# Shaping an antibody interface against an antibiotic biosynthesis monooxygenase

The target was an antibiotic biosynthesis monooxygenase, possibly a single domain of the full protein.

Target sequence: MFLLVAHFRDDRPDGAAGTGEPEVPSPAELLAAAPECRWLRYARSTEDVRRRVLVAEFGTAADYRAALSPFHVRESVVPWLSTADVAWTGLSEVLLSADGGSVDRHVPTVDPDGG

The binder was an antibody Fv with heavy and light variable domains.

Starting design: VH: EVQLQQSGPELVQPGASVKISCKTSGYTFTDEYMHWVKQSHGKSLEWIGGINPENGKPSYKQSFKDKATLTVDKSSSTAYMELNSLTSEDSAVYYCATDTGEYWGQGTLVTVSA VL: DILLTQSPAILSVSPGERVSFSCRASQSFLQLIHWFQQRINGSPRLLIEYVDKLASGIPSRFSGSGSGTDFTLTINSVESEDIADYYCQQLGPTQLTFGSGTKLEIK

A model of the two together, with the target as the first chain:
């Protein structure tokens, strides 16, 4: 179970509000439609409306890569993700999940330093 | 079963043009972006450009924008690359490859010699 | 914008040794990295797709790993048929980027 997290800054002073432009970028909608994407949230910070966060879940790291691999998705989503704050953007393995009072603990499967 | 069959070697003079073909079979031609890759003798692989075979729209590396022209013929499932105004620096093996990288042509040797 | 740095340029090992090839990407969030083998006089051959997925028909002694900006191809026990050049590649939106390659020599 893996999460893609990406942080963005909308350079407009008030974000997209009141401009007639969509609040949700079309690349986010394309990624949300990928069959490998279990769920996606694209959110606006309650403290600074210019700050945006994308969170999306995939079953495996391979599922994440498969979601990005179709040409029409890659052409749109990859340039958009490239605008994210690279220091706080990446793929993470889930250690704890909860849904409706059901709590699951997960043993890590990716160990970059393991032998 | 999947094959990318490239046209044969070319020996040409400086200033000439050459058109390399890449005939595909064993998959649906319009399902994958087609790429062209240059490899000079003893050197690394260099991406030239790619083309969407559904709509024929090419994309080029900036350094090849005035050198290469990519086209497709959907009816024959064939991709083409034309190289113009050839110089000795264009002497190389040229490959076609599918977007996934799973299938490559056998390569076409182009030799530019005065 | 996307840069792939491969190191070292040449690896020289004995048969049966474990060898690793390094590839560094300029951006950490895109993990669309492939690895290719090219034997002398041959076309490139896909070994590993998407960081760690073994391509069809590739021996299990090959593996890929990595995260962030650093990616690794590993041959667990080198065989003489593994003499080749090895390239990493990143899939961009409409473009491909290749690393400069690493030559594997076997003593």
């Amino acid at each position: 179970m893996f999460l893609l997290v990406a942080h963005f800054r909308d350079d407009r002073p008030d974000g997209a509000a009141g401009t007639g432009e969509p609040e949700v970028p079309s690349p986010a909608e394309l990624l949300a439609a990928a069959p490998e994407c279990r769920w996606l949230r694209y959110a606006r910070s309650t403290e600074d409306v210019r700050r945006r966060v994308l969170v999306a879940e995939f079953g495996t790291a391979a599922d994440y890569r498969a979601a990005l691999s179709p040409f029409h998705v890659r052409e749109s989503v990859v340039p958009w993700l490239s605008t994210a704050d690279v220091a706080w953007t990446g793929l993470s393995e889930v250690l704890l999940s909860a849904d409706g009072g059901s709590v699951d603990r997960h043993v890590p499967t990716v160990d970059p330093d393991g032998g | 079963e999947v094959q990318l069959q490239q046209s044969g070697p070319e020996l040409v003079q400086p200033g000439a043009s050459v058109k390399i073909s890449c005939k595909t079979s064993g998959y649906t031609f319009t399902d994958e972006y087609m790429h062209w890759v240059k490899q000079s003798h003893g050197k690394s692989l260099e991406w030239i450009g790619g083309i969407n075979p559904e709509n024929g729209k090419p994309s080029y590396k900036q350094s090849f924008k005035d050198k290469a022209t990519l086209t497709v013929d959907k009816s024959s499932s064939t991709a083409y690359m034309e190289l113009n105004s050839l110089t000795s620096e264009d002497s190389a093996v040229y490959y076609c490859a599918t977007d996934t990288g799973e299938y490559w042509g056998q390569g076409t040797l182009v030799t530019v010699s005065a | 914008d996307i840069l792939l740095t491969q190191s070292p340029a040449i690896l020289s090992v004995s048969p049966g040794e474990r060898v690793s090839f390094s590839c560094r990407a300029s951006q950490s969030f895109l993990q669309l990295i492939h690895w290719f083998q090219q034997r002398i006089n041959g076309s490139p051959r896909l070994l590993i797709e998407y960081v760690d997925k073994l391509a069809s028909g590739i021996p299990s002694r090959f593996s890929g790993s990595g995260s962030g900006t650093d990616f690794t191809l590993t041959i667990n026990s080198v065989e003489s048929e593994d003499i080749a050049d090895y390239y990493c590649q990143q899939l961009g939106p409409t473009q491909l980027t290749f690393g400069s390659g690493t030559k594997l020599e076997i003593k």

The site was largely helical, running from Tyr64 to Ser82 and mixing charged residues (Arg65, Arg74, Glu75) with hydrophobic ones (Leu68, Phe71, Val78, Pro79, Leu81). Target residues carry no prefix here. Binder residues are marked H: or L: and numbered sequentially along each chain, not by an antibody convention.

All structures and all changes in binding were computed, and no experiment confirmed them. Each mutant was made from the best design so far and compared with it.

## CDR-L3 and CDR-L1 along the helical face

L:Pro93Glu gave a predicted loss of affinity. The proline, in CDR-L3, had packed against Val78 and Pro79. A charge may suit that nonpolar patch poorly, but the mutant could not be modelled in a reliable pose, so the cause remained uncertain.

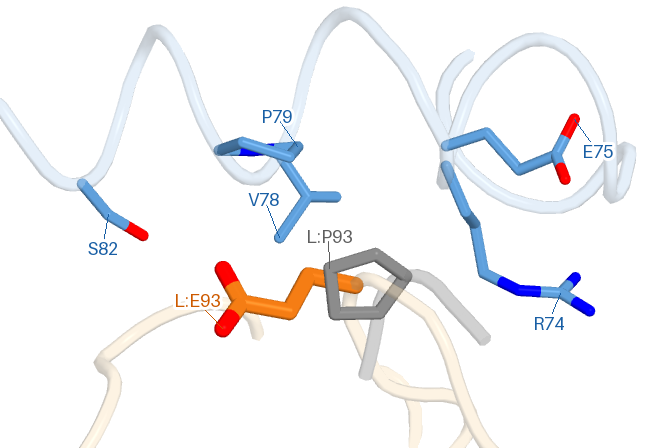
L:Pro93Glu near Arg74, Glu75, Val78, Pro79 and Ser82, with the old side chain gray, the new one orange and target residues blue. These views use one predicted model apiece and draw its polar contacts as dashes; the discussion ignores those that don't recur across predictions.

With L:Pro93Gly, predicted affinity increased greatly, and this mutant became the best design so far. Glycine gave up the proline's packing and only grazed Phe71, Arg74, Glu75, Val78 and Pro79, while L:Tyr50 stopped packing on Arg65. Added contact therefore did not explain the gain. Glycine can adopt backbone angles closed to other residues, which may have let the loop settle more comfortably against the target.

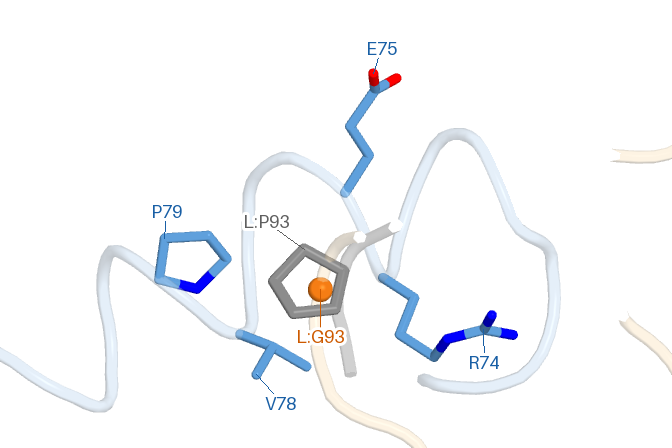
L:Pro93Gly beside Arg74, Glu75, Val78 and Pro79.

L:Leu32Thr lowered predicted affinity. In CDR-L1, the leucine had lain against Arg65, Leu68 and Arg74, whereas threonine kept no consistent contact. Arginine has a hydrocarbon stalk beneath its charged tip, so these residues can offer a largely nonpolar surface. The shorter, more polar threonine probably could not fill the space between them.

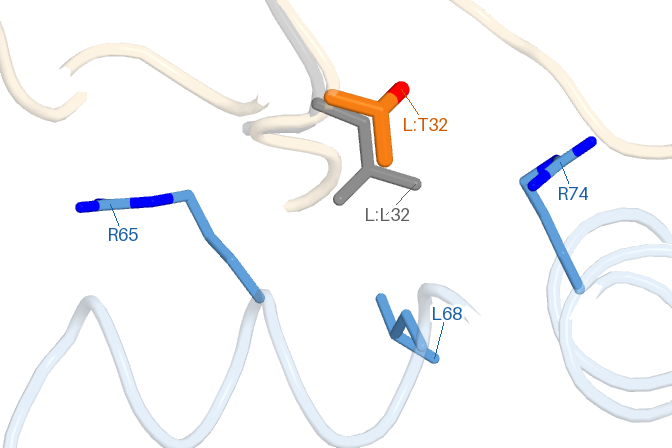
L:Leu32Thr with Arg65, Leu68 and Arg74.

## The heavy chain at Phe71 and Arg74

A large predicted loss followed H:Asp99Leu. This CDR-H3 aspartate had formed a salt bridge with Arg74 and packed on Phe71, but leucine merely brushed Glu75. The binder also shifted: L:Leu30 left Val78 and took over the contacts of L:Phe29 with Tyr64 and Leu81, and L:Leu32 met Tyr64. The aspartate thus appeared to help position the whole Fv.

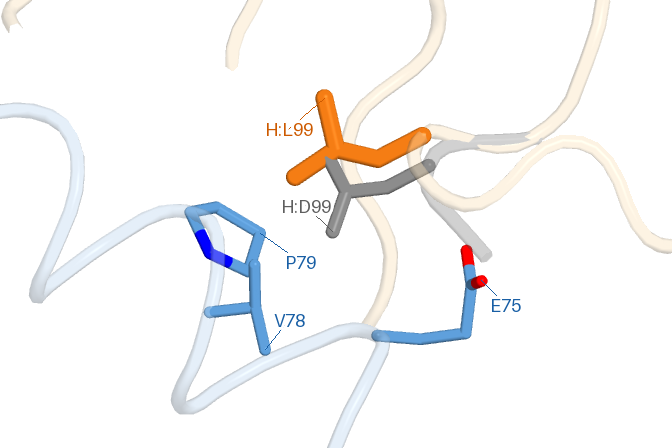
H:Asp99Leu near Glu75, Val78 and Pro79, with the old binder superimposed on the new pose.

H:Asp99Glu also decreased predicted affinity sharply. Glutamate kept both the Arg74 salt bridge and the Phe71 packing, so the contacts did not account for the result. Its extra methylene may have strained a closely spaced arrangement. Conserving the charge was not enough.

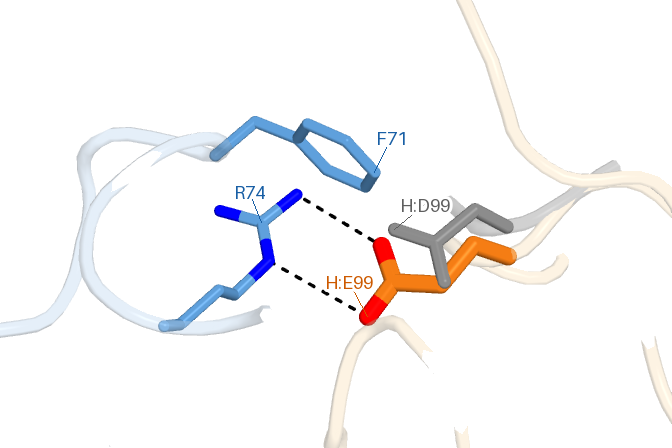
H:Asp99Glu with Phe71 and Arg74, the old binder overlaid on the new pose.

For H:Tyr33Gly, in CDR-H1, the outcome was a predicted loss. Tyrosine had packed on Phe71, which glycine hardly reached. H:Asn52 gained contact with that ring and a hydrogen bond to Glu75, and L:Tyr50 packed on Arg65 again. These additions apparently could not replace a side chain at H:33.

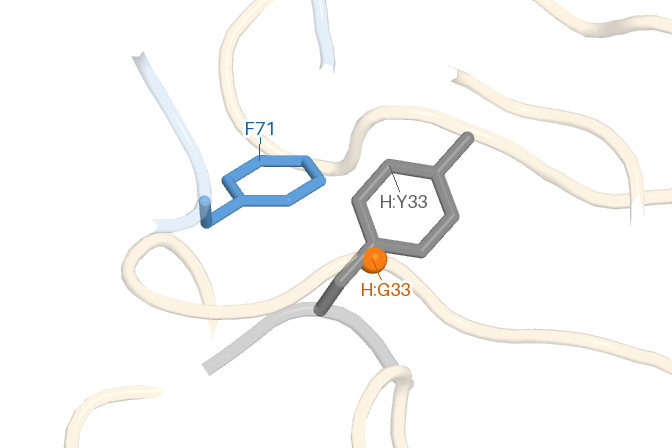
H:Tyr33Gly beside Phe71.

## The light-chain loops from Glu75 to Thr89

L:Thr94Asn left predicted affinity about the same and was not carried forward. Threonine had rested on Glu75, while asparagine made only glancing contact with Glu75 and Phe71. Elsewhere, L:Gln27 began to pack on Val86. Either the threonine contributed little or the new contact offset its removal.

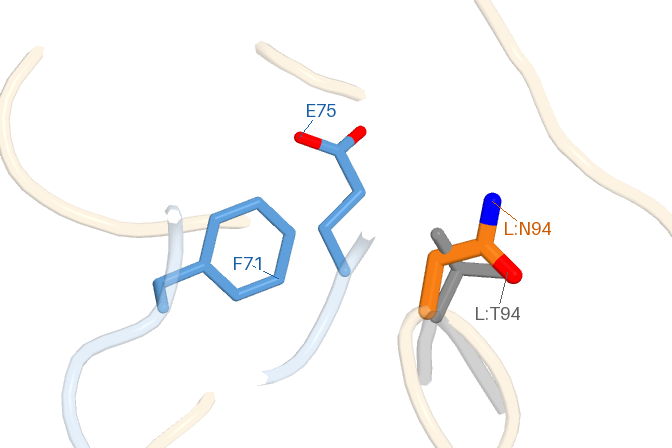
L:Thr94Asn near Phe71 and Glu75.

Predicted affinity decreased with L:Gly92Tyr. The glycine had been part of a backbone hydrogen bond with Arg74. Tyrosine lost that bond, although it packed on Val78 and Ser82 and hydrogen-bonded to Ser82, and L:Thr94 reached Phe71. The loop's close approach to Arg74 seemed to be worth more than the contacts of an added ring.

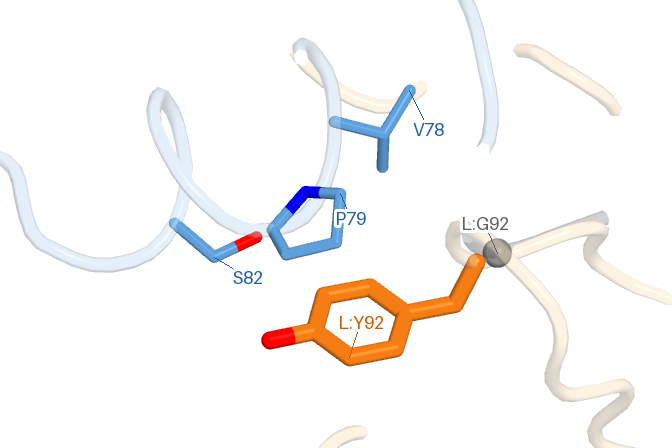
L:Gly92Tyr with Val78, Pro79 and Ser82.

L:Phe29Gly brought a large predicted loss. The CDR-L1 phenylalanine had packed against Leu81, Ser82 and Thr89 and made a backbone hydrogen bond with Tyr64. Glycine held no lasting contact, and the bond between L:Gly92 and Arg74 disappeared too. The ring probably served as an anchor, burying nonpolar surface and steadying the neighbouring loop.

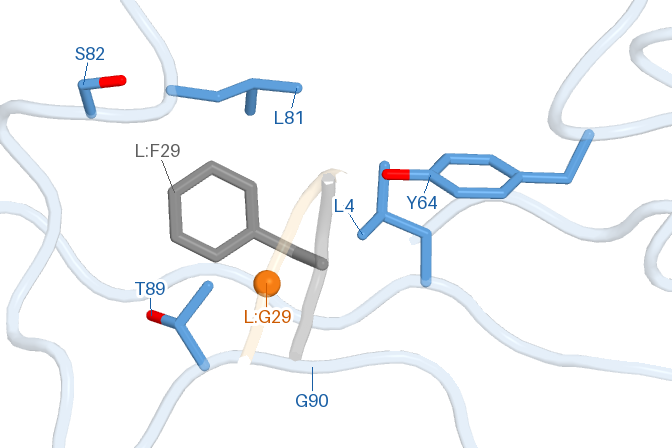
L:Phe29Gly among Leu4, Tyr64, Leu81, Ser82, Thr89 and Gly90.

## The surroundings of Arg65

L:Tyr50Leu produced a predicted gain and joined L:Pro93Gly in the best design so far. The CDR-L2 tyrosine had packed on Ser69 and made a backbone hydrogen bond with Arg65. Leucine kept both interactions and also packed on Arg65, while L:Thr94 gained contact with Phe71. A branched aliphatic side chain may have fitted along the arginine's stalk better than a broad, rigid ring.

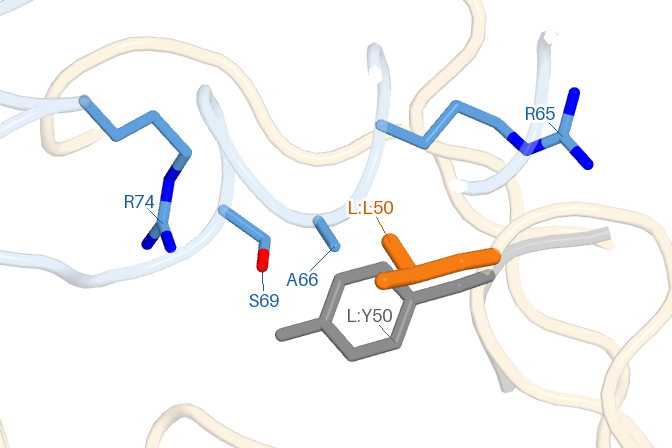
L:Tyr50Leu with Arg65, Ala66, Ser69 and Arg74.

L:Gln31Glu made no appreciable difference to predicted affinity, so the CDR-L1 glutamine stayed. Both residues packed on Arg65, and glutamate added a salt bridge. That arginine had been paired with L:Asp52 in the starting design, and a second acidic partner may have gained only about as much as it cost to strip of water.

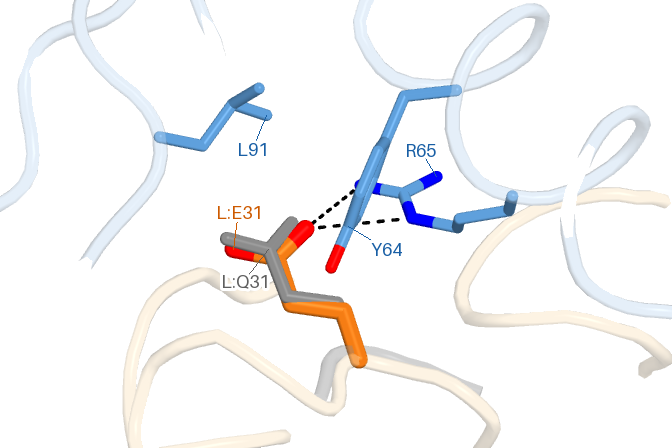
L:Gln31Glu near Tyr64, Arg65 and Leu91.

## CDR-L3 and CDR-L2 at the helices

L:Gly93Glu caused a steep decrease in predicted affinity. In the best design so far, this glycine made a backbone hydrogen bond with Arg74. Glutamate instead bonded to Glu75, backbone to backbone, and packed on Val78 and Pro79. H:His35 reached Phe71, but L:Phe29 lost its Tyr64 bond and Thr89 packing, and L:Gln31 left Arg65. Making room for a side chain here seemed to disturb CDR-L1 as well.

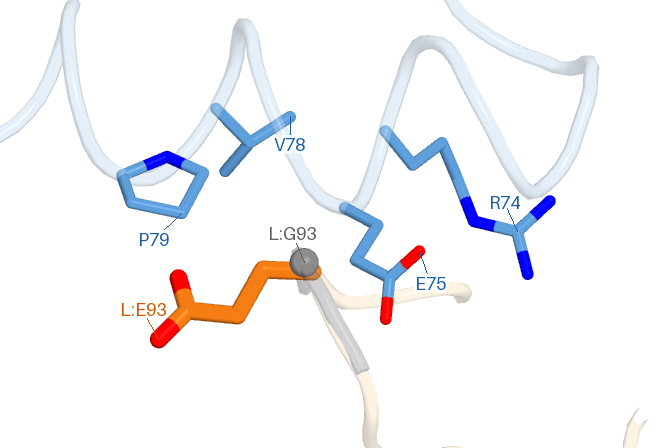
L:Gly93Glu beside Arg74, Glu75, Val78 and Pro79.

The result of L:Leu50Thr was a predicted loss. Threonine preserved the backbone hydrogen bond and the packing with Arg65, but no longer packed on Ser69. It was probably too short to span both residues as leucine had.

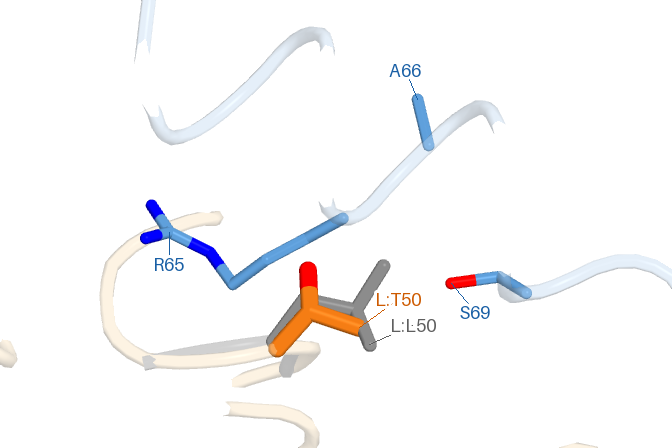
L:Leu50Thr with Arg65, Ala66 and Ser69.

L:Gly93Pro, a return to the starting residue, gave a large predicted loss. Proline recovered its packing on Val78 and Pro79 but gave up the backbone hydrogen bond with Arg74, and L:Phe29 lost touch with Thr89. Proline and glutamate had thus both covered the same patch and both fallen well short of glycine. This suggested that the position needed backbone freedom or a close approach more than packing.

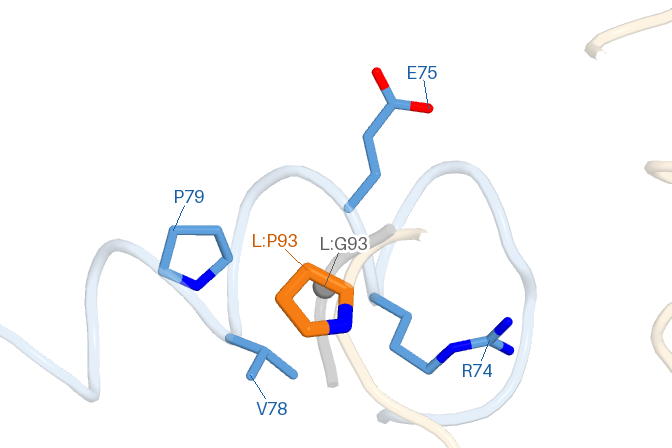
L:Gly93Pro beside Arg74, Glu75, Val78 and Pro79.

## The Phe71 and Ser69 contacts

Predicted affinity fell steeply with H:Asp99Trp. Tryptophan packed on Val78 and Pro79 in place of the aspartate's Arg74 salt bridge and Phe71 contact, and the binder moved. H:Glu32 replaced H:Tyr33 against Phe71, L:Phe29 exchanged Leu81 for Val86, and the Tyr64 bond passed from L:Phe29 to L:Leu30. Taken with the leucine and glutamate mutants, this implied that H:99 needed both a negative charge and a short reach.

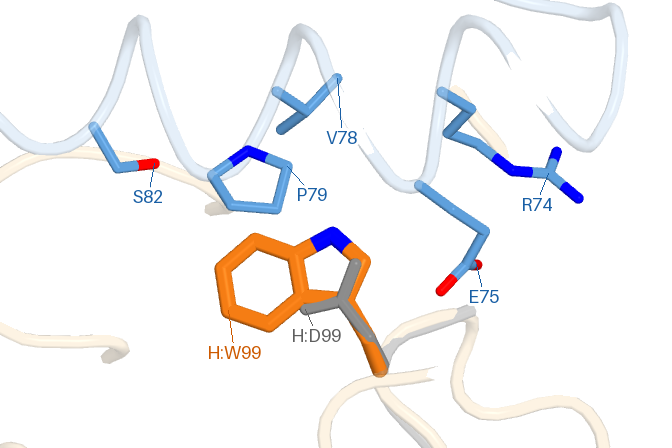
H:Asp99Trp near Arg74, Glu75, Val78, Pro79 and Ser82, with the old binder superimposed on the new pose.

H:Tyr33Val increased predicted affinity and was added to the best design so far. Valine packed on Phe71 just as tyrosine had, and L:Phe29 lost its Thr89 contact, so the contacts offered no clear reason for the gain. Since glycine had been unfavorable here, a compact hydrophobic group may have been enough to cover Phe71 without the crowding of a second ring.

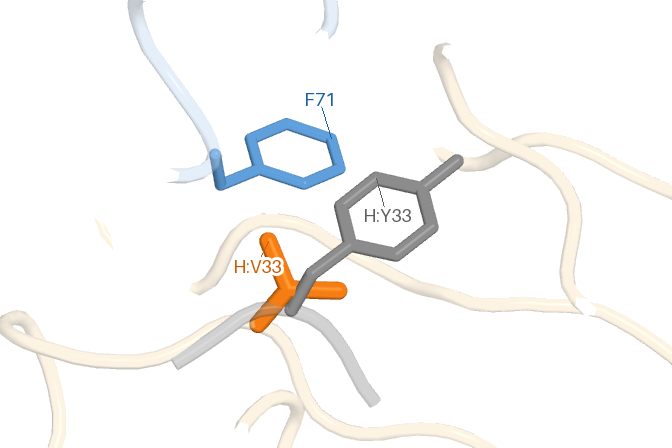
H:Tyr33Val beside Phe71.

L:Leu50Glu led to a predicted loss. Glutamate kept the backbone hydrogen bond with Arg65 and hydrogen-bonded to Ser69, but it packed on neither and formed no salt bridge with the arginine. H:Asp99 also lost its packing on Phe71. Like the tyrosine and threonine results, this suggested that the position was best served by nonpolar contact with both Arg65 and Ser69.

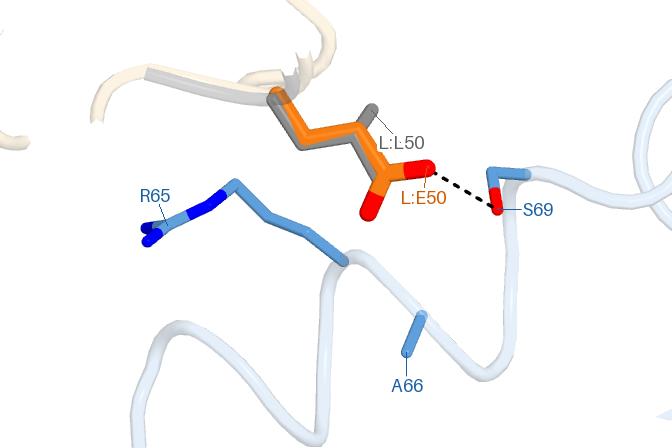
L:Leu50Glu with Arg65, Ala66 and Ser69.

## The resulting interface

The best design overall was H:Tyr33Val/L:Tyr50Leu/L:Pro93Gly. It showed a large predicted gain over the starting design, and its interface was modelled with confidence.

Final design: VH: EVQLQQSGPELVQPGASVKISCKTSGYTFTDEVMHWVKQSHGKSLEWIGGINPENGKPSYKQSFKDKATLTVDKSSSTAYMELNSLTSEDSAVYYCATDTGEYWGQGTLVTVSA VL: DILLTQSPAILSVSPGERVSFSCRASQSFLQLIHWFQQRINGSPRLLIELVDKLASGIPSRFSGSGSGTDFTLTINSVESEDIADYYCQQLGGTQLTFGSGTKLEIK

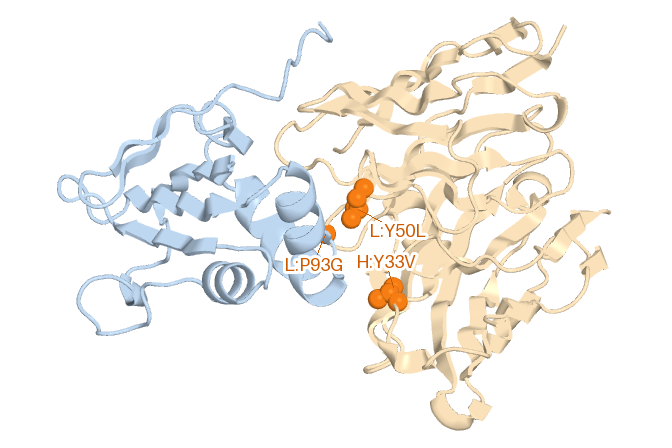
The final complex, with the target pale blue, the binder pale orange and the side chains that differ from the start as orange spheres.

The predictions favored a binder that engaged both target arginines. Arg74 was best met by aspartate at H:99, with L:Leu91 packed alongside and the backbone of L:Gly92 hydrogen-bonded to it. Arg65 was surrounded by a salt bridge from L:Asp52 and packing from L:Gln31, L:Leu32, L:Leu50 and L:Val51. Leucine was the preferred residue among those tried at L:32 and L:50, where it could span several target side chains.

The hydrophobic patches called for different sizes. The large ring of L:Phe29 was favored against Leu81 and Ser82, while Phe71 preferred a compact valine at H:33 to either tyrosine or no side chain. In CDR-L3, glycine was favored at both L:92 and L:93, even though larger residues could pack on Val78. L:31 and L:94 each tolerated a similar polar residue without benefit.

The predictions argued against lengthening or neutralizing H:Asp99, stripping the side chains from L:29 or H:33, placing threonine at L:32 or threonine or glutamate at L:50, and filling the CDR-L3 glycine positions merely to add contacts.